Scientist: The target is the Rap1a immunity protein domain-containing protein from a Betaproteobacteria bacterium: MRMVATAVLVLALLPSAPAARSEQARLDKAVDLLQQQSQTGKGEFIAFINAAGSAYSWVNAELGIKDAGQRLFCPPPGKSLTSRDYAHIAVAEYRKSKQAYAQRVEYPLDVLSLALLRGLQDTFPCK

The starting minibinder is: GVKALEDRWAKVAAKKMGKLNKAKETQKRKKLAKEIIADGDYFVKEALKMKKATKSKKDKNLLTAHVDKISIVPGNMKNVVDDAEVALKEAAQ

Modelled complex:
């Protein structure tokens, strides 16, 4: 009577999906690095997010000159945003909506800049 | 009016930013950054007073934009203060 126990080996043979995991890992790593750098104020990601945040804030102010309804986000009057504020907003937006970013063909800095913009609009909605 | 206030802020900010850009000592950099923050807060308050006083929608929009633009500078100066505080902690170890 033949008894062959091969069922255990079949379960162990499922291939991993390294390309999809490597893309997600690269995005997740960029977000983790931004969060780490926000604590020290040093590094390429915190410098980038502060530059992007400042650029969005200048564009937002210029859009509002002719028509307040053209502003992209509406912080309280006189609210000053730091690099840490921009980083927190971008990180929170990415993590809240991670799937929206994982299926796009994007570089990590493109994802961070988009997450910052969406995060600013959610944090400071215009009425 | 609005342009005069905007020009005063720009002149004050440019002078102190110039001093900050030349300053090398961490304590001096922190002090200058705090002064620029205080100046920015003053000009925001003055712009908001002017915004309440005017009935011109055009001037209200200009003053809103002016407040937003001023506020970018104190945000960057708070970054300078935070960096200085980290550096001072590391030097004390």
């Amino acid at each position: 009577m033949r008894m062959v126990a091969t069922a255990v080996l079949v379960l162990a043979l499922l291939p991993s999906a390294p390309a999809a995991r490597s893309e997600q890992a690269r995005l997740d790593k960029a977000v983790d690095l931004l969060q780490q750098q926000s604590q020290t104020g040093k590094g390429e990601f915190i410098a980038f997010i502060n530059a992007a945040g400042s650029a969005y804030s200048w564009v937002n102010a210029e859009l509002g000159i002719k028509d307040a309804g053209q502003r992209l986000f509406c912080p309280p009057p006189g609210k000053s945003l730091t690099s840490r504020d921009y980083a927190h907003i971008a990180v929170a937006e990415y993590r809240k909506s991670k799937q929206a970013y994982a299926q796009r063909v994007e570089y990590p800095l493109d994802v961070l800049s988009l997450a910052l913009l969406r995060g600013l609009q959610d944090t400071f909605p215009c009425k | 009016g609005v342009k005069a206030l905007e020009d005063r802020w720009a002149k004050v900010a440019a002078k102190k930013m110039g001093k900050l850009n030349k300053a090398k000592e961490t304590q001096k950099r922190k002090k200058l950054a705090k002064e620029i923050i205080a100046d920015g807060d003053y000009f925001v308050k003055e712009a908001l007073k002017m915004k309440k006083a005017t009935k011109s929608k055009k001037d209200k929009n200009l003053l809103t934009a002016h407040v937003d633009k001023i506020s970018i500078v104190p945000g960057n100066m708070k970054n300078v203060v935070d960096d200085a505080e980290v550096a001072l902690k590391e030097a004390a170890q």

Colleague: All the structures and binding outcomes we discuss are computed, not measured.

Scientist: The first variant is K16->G + D82->Q. Binder K16, in helix 1, has no lasting target contact, and D82, in helix 3, grazes target R84. How would you characterise the impact on the bound state?

Colleague: It is predicted to be stabilised, so this becomes the working design. Q82 rests against target R84, and binder K78 gains a hydrogen bond to target S80, while binder S71 trades its own for packing. G16 stays off the interface, but neither substitution can be credited alone.

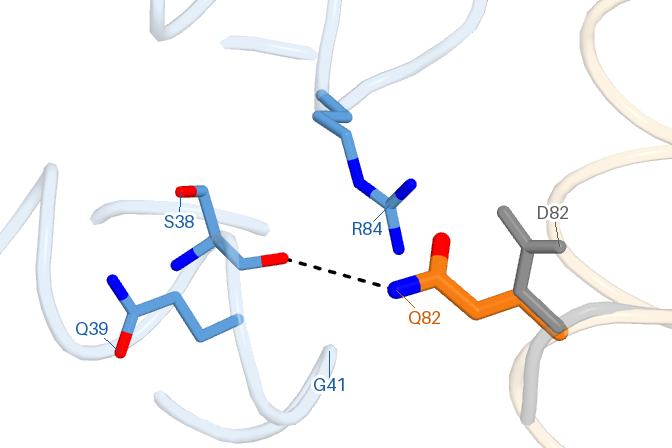
D82->Q near target Q39, G41 and R84, with the old side chain gray, the new one orange and target residues blue. These views use one predicted model apiece and draw its polar contacts as dashes; the discussion ignores those that don't recur across predictions.

Scientist: Binder D68, in helix 3, touches target A61 and forms a salt bridge with target R71. Is binding better with D68->L?

Colleague: No, it is predicted to be far worse, and we keep aspartate. No reliable bound arrangement emerges, probably because leucine cannot pair with arginine's positive charge.

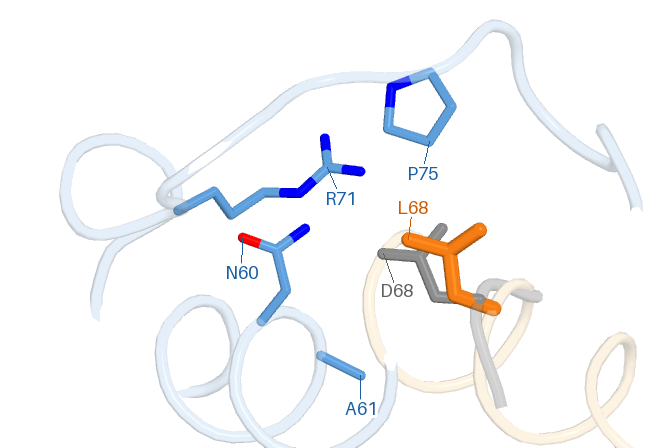
D68->L, overlaid on the earlier design's pose, near target A61 and R71.

Scientist: In helix 3, binder K69 lies against target W58, A61 and E62, forming a salt bridge with E62. Binder I72 touches target S57 and W58. Does K69->S + I72->V strengthen, weaken or preserve binding?

Colleague: It greatly weakens predicted binding, so both are dropped. V72 keeps its partners, but S69 reaches only target W58. Losing the salt bridge may explain it, though the smaller valine could contribute.

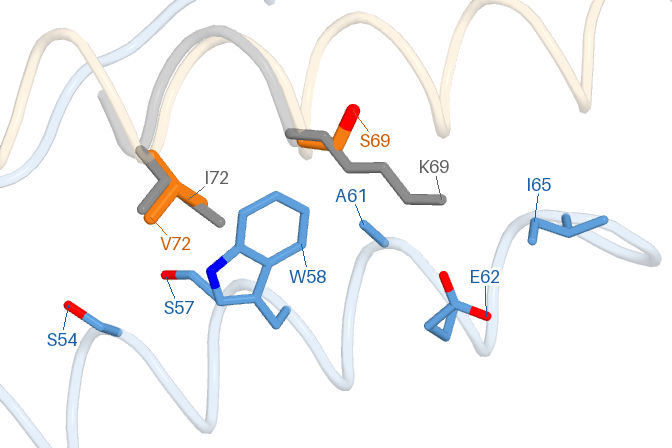
K69->S + I72->V near target S57, W58, A61 and E62.

Scientist: Binder N76, further along helix 3, hydrogen-bonds to target N50. True or false: N76->Q would boost affinity.

Colleague: True, predicted affinity rises, and Q76 joins the working design. It bonds to both target N50 and S54. Glutamine's extra methylene probably lets the same amide group reach a second partner.

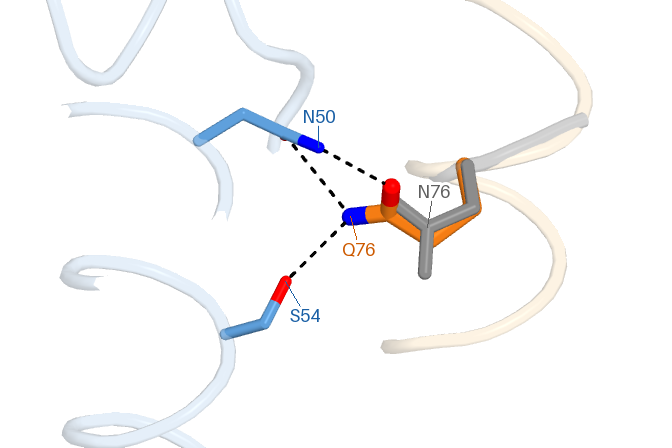
N76->Q near target N50 and S54.

Scientist: Binder V44, in helix 2, touches target G78, while K69 meets target W58, A61 and E62. How does V44->H + K69->N affect the bound state?

Colleague: It is strongly destabilised in the prediction, and neither is kept. H44 still touches target G78, but N69 only skims target A61 and I65. Binder L48 and V67 also lose target P77. The missing lysine is again a plausible cause, though not an isolated one.

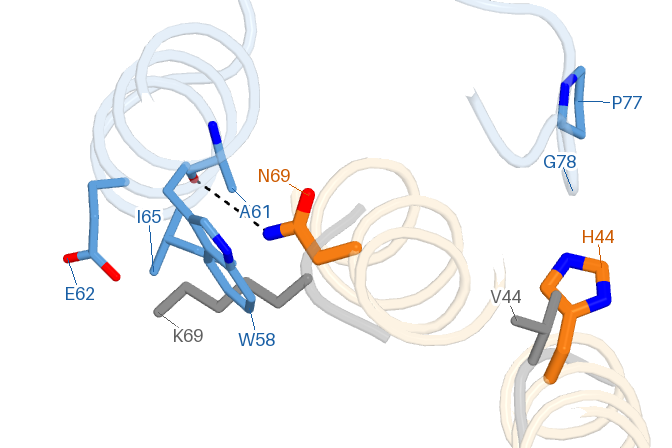
V44->H + K69->N near target W58, E62, P77 and G78.

Scientist: Binder P74, in helix 3, just brushes target S80. Does P74->K give better binding?

Colleague: Yes, better as modelled, and K74 enters the working design. It settles against target S80, and binder N61 shifts its hydrogen bond from the backbone of target K66 to that of I65. Some packing on target G78 and E62 is lost. Removing proline, which interrupts helical hydrogen bonding, may matter as much as adding lysine.

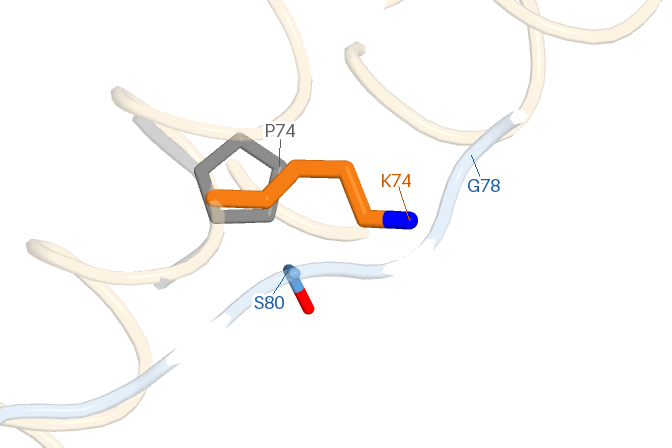
P74->K near target G78 and S80.

Scientist: Binder L62, earlier in helix 3, grazes target I65. What is your best estimate for L62->H?

Colleague: It preserves binding, by this prediction, so leucine stays. Histidine makes fuller contact with target I65, but that brings no evident benefit.

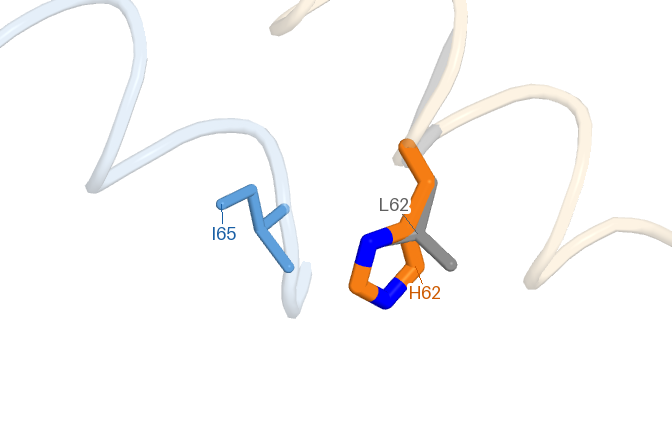
L62->H beside target I65.

Scientist: Binder N79, in helix 3, lies against target T82 and S83, and hydrogen-bonds to target N50 and to S83's side chain and backbone. True or false: N79->E would boost affinity.

Colleague: False; computed affinity falls, and we keep asparagine. E79 retains the bonds to target S83 but loses N50 and the packing, while binder Q76 loses both its bonds. Glutamate lacks the amide's hydrogen-bond donor and is longer, which may disrupt this polar network.

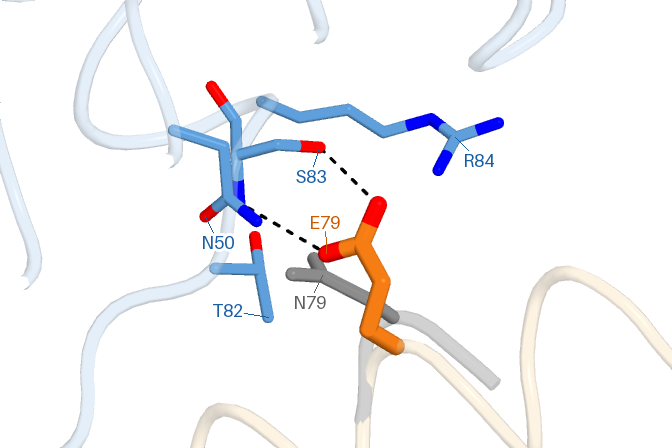
N79->E near target N50, T82 and S83.

Scientist: Binder Q82 now only skims target T82 and R84. What does Q82->W do to the bound state?

Colleague: Its predicted stability is essentially unaltered, so glutamine remains. Tryptophan spreads across target Q39, T40, G41 and R84. Perhaps this largely polar surface offers little reward for burying an aromatic ring.

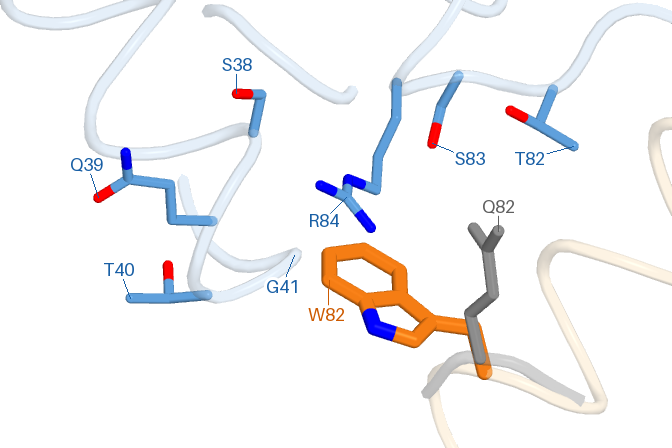
Q82->W near target Q39, T40, G41 and R84.

Scientist: In helix 3, binder G75 lightly touches target S80, L81 and T82. Binder K78 hydrogen-bonds to target S80 and rests on T82. Is binding better with G75->Y + K78->M?

Colleague: No, much worse by prediction, and both are discarded. The binder cannot be placed with confidence. Tyrosine may crowd the target loop where glycine leaves room, and methionine cannot supply lysine's hydrogen bond; either could be responsible.

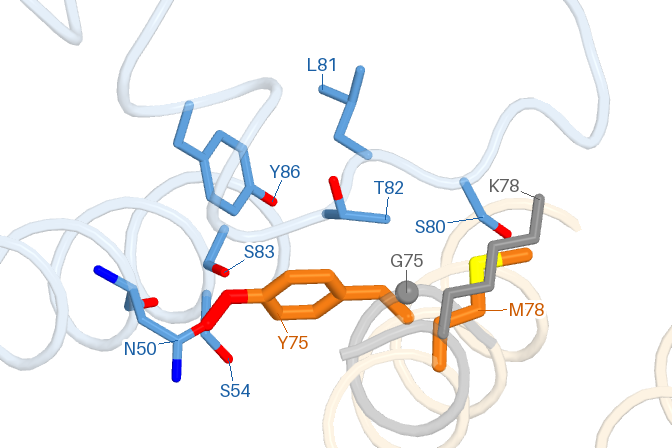
G75->Y + K78->M near target S80, L81 and T82.

Scientist: Binder L48, in helix 2, sits against target P77, and K78 meets target S80 and T82. Would L48->F + K78->E strengthen, weaken or preserve binding?

Colleague: It is expected to preserve it, and the working design stands. F48 still touches target P77, and E78 keeps the bond to target S80 and the contact with T82. Those partners are uncharged, which may be why reversing the charge is tolerated.

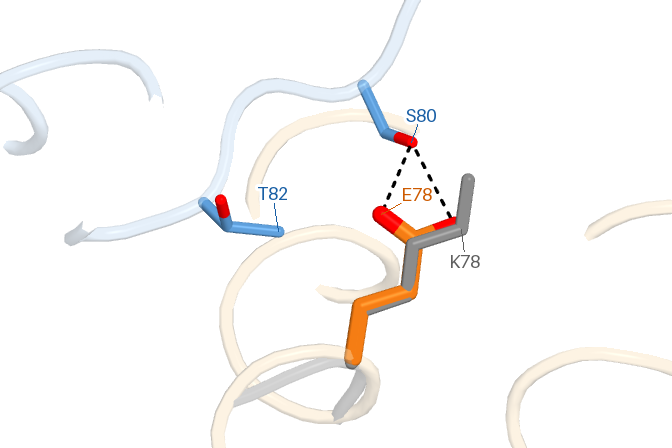
K78->E near target S80 and T82.

Scientist: Binder T64, in helix 3, has a glancing contact with target R71. True or false: T64->D would boost affinity.

Colleague: False; predicted affinity stays level, and threonine is retained. D64 finds no lasting partner. An acid near arginine apparently also needs suitable geometry to form a salt bridge.

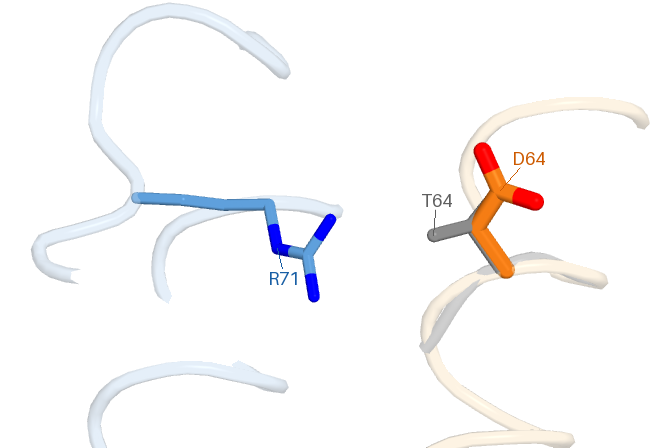
T64->D near target R71.

Scientist: Binder K69 contacts target W58 and A61 and pairs with E62, while N79 engages target N50, T82 and S83. How would you characterise the bound state with K69->G + N79->S?

Colleague: It is destabilised, as modelled, so neither carries forward. G69 hardly reaches target W58, S79 keeps only the bonds to target S83, and packing on target P77 disappears. Both replacements seem too short for the original contacts, and glycine may also loosen the helix.

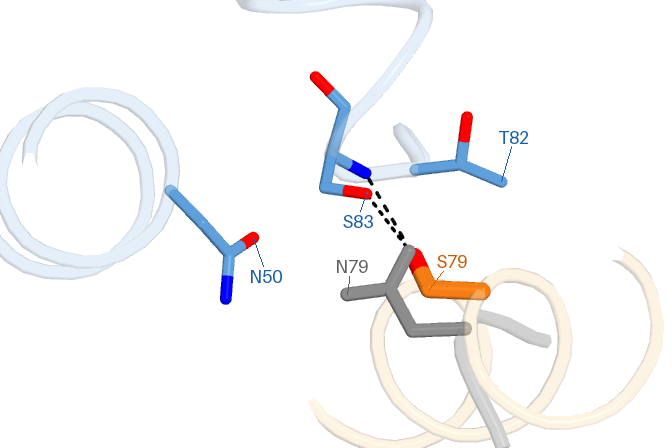
N79->S near target N50, T82 and S83.

Scientist: Binder D68 still has its salt bridge to target R71. Does the binder bind better with D68->V?

Colleague: No, the prediction is far worse, and aspartate stays. As with leucine, no dependable placement emerges. Two separate hydrophobic replacements thus suggest that the charge pair helps anchor the binder.

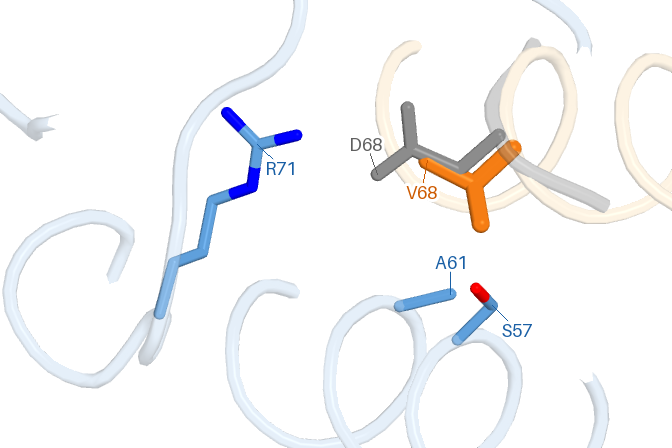
D68->V, overlaid on the earlier design's pose, near target S57, A61 and R71.

Scientist: With binder K69 on target W58, A61 and E62, and N79 on target N50, T82 and S83, what is your estimate for K69->I + N79->Q?

Colleague: It sharply weakens computed binding, and both are rejected. I69 touches only target W58, and Q79 keeps just the bonds to target S83. Hydrophobic bulk may not replace lysine's charge, and a longer amide may fit poorly, but their effects cannot be separated.

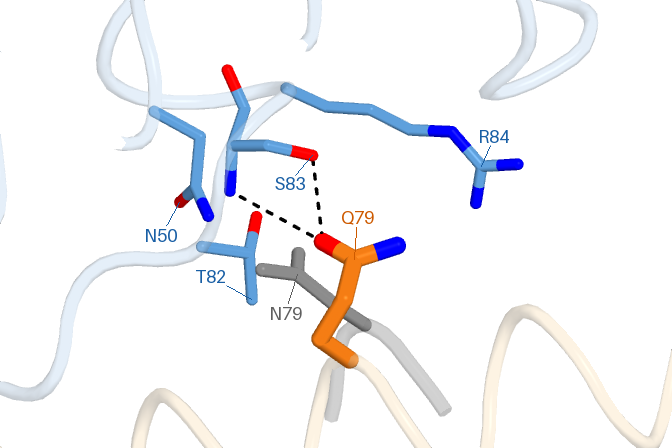
N79->Q near target N50, T82 and S83.

Scientist: Binder D83, late in helix 3, brushes target T40 and G41. True or false: D83->N would boost affinity.

Colleague: False; modelled affinity is about level, so we leave it unchanged. N83 brushes the same residues, suggesting that charge matters little here. Binder V67 loses target P77 without apparent cost.

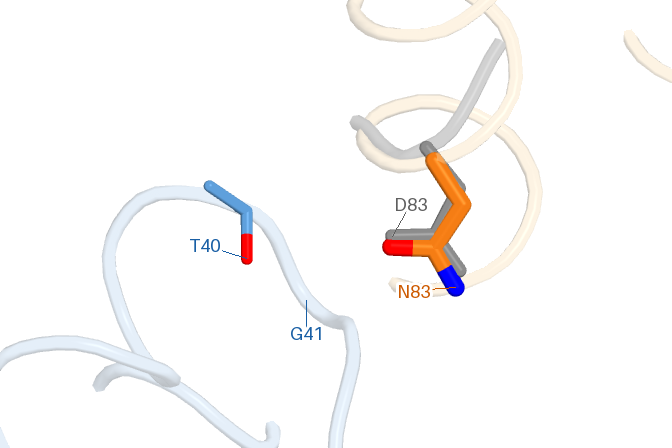
D83->N near target T40 and G41.

Scientist: Which design comes out best overall?

Colleague: The one carrying K16->G + P74->K + N76->Q + D82->Q. It has a confidently modelled interface and is predicted to bind far better than the start: GVKALEDRWAKVAAKGMGKLNKAKETQKRKKLAKEIIADGDYFVKEALKMKKATKSKKDKNLLTAHVDKISIVKGQMKNVVQDAEVALKEAAQ

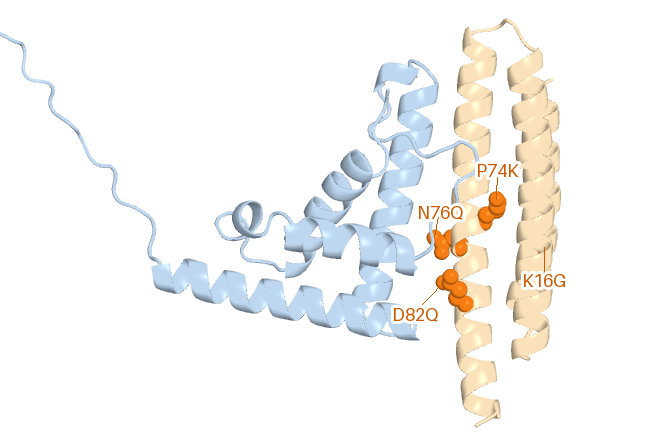
The final complex, with the target pale blue, the binder pale orange and side chains that differ from the start as orange spheres.

Scientist: What does this target want from a binder?

Colleague: The predictions favor an interface carried by binder helix 3. They favor aspartate at 68 facing target R71, and lysine at 69 lying across target W58 and A61 to reach E62, although 69 is only ever changed alongside another position. Binder I72 adds hydrophobic contact with target W58, as L48 and V67 do with target P77.

Further along, they favor neutral amides of particular lengths: glutamine at 76 for target N50 and S54, and asparagine at 79 for target N50 and S83. Beside target S80, they prefer lysine to proline at 74, and seem to accept a hydrogen-bonding side chain of either charge at 78.

They argue against hydrophobic residues at 68, giving up K69, glutamate at 79, and combining a bulky 75 with a nonpolar 78. Extra contact alone, as at binder positions 62 and 82, brings no predicted gain.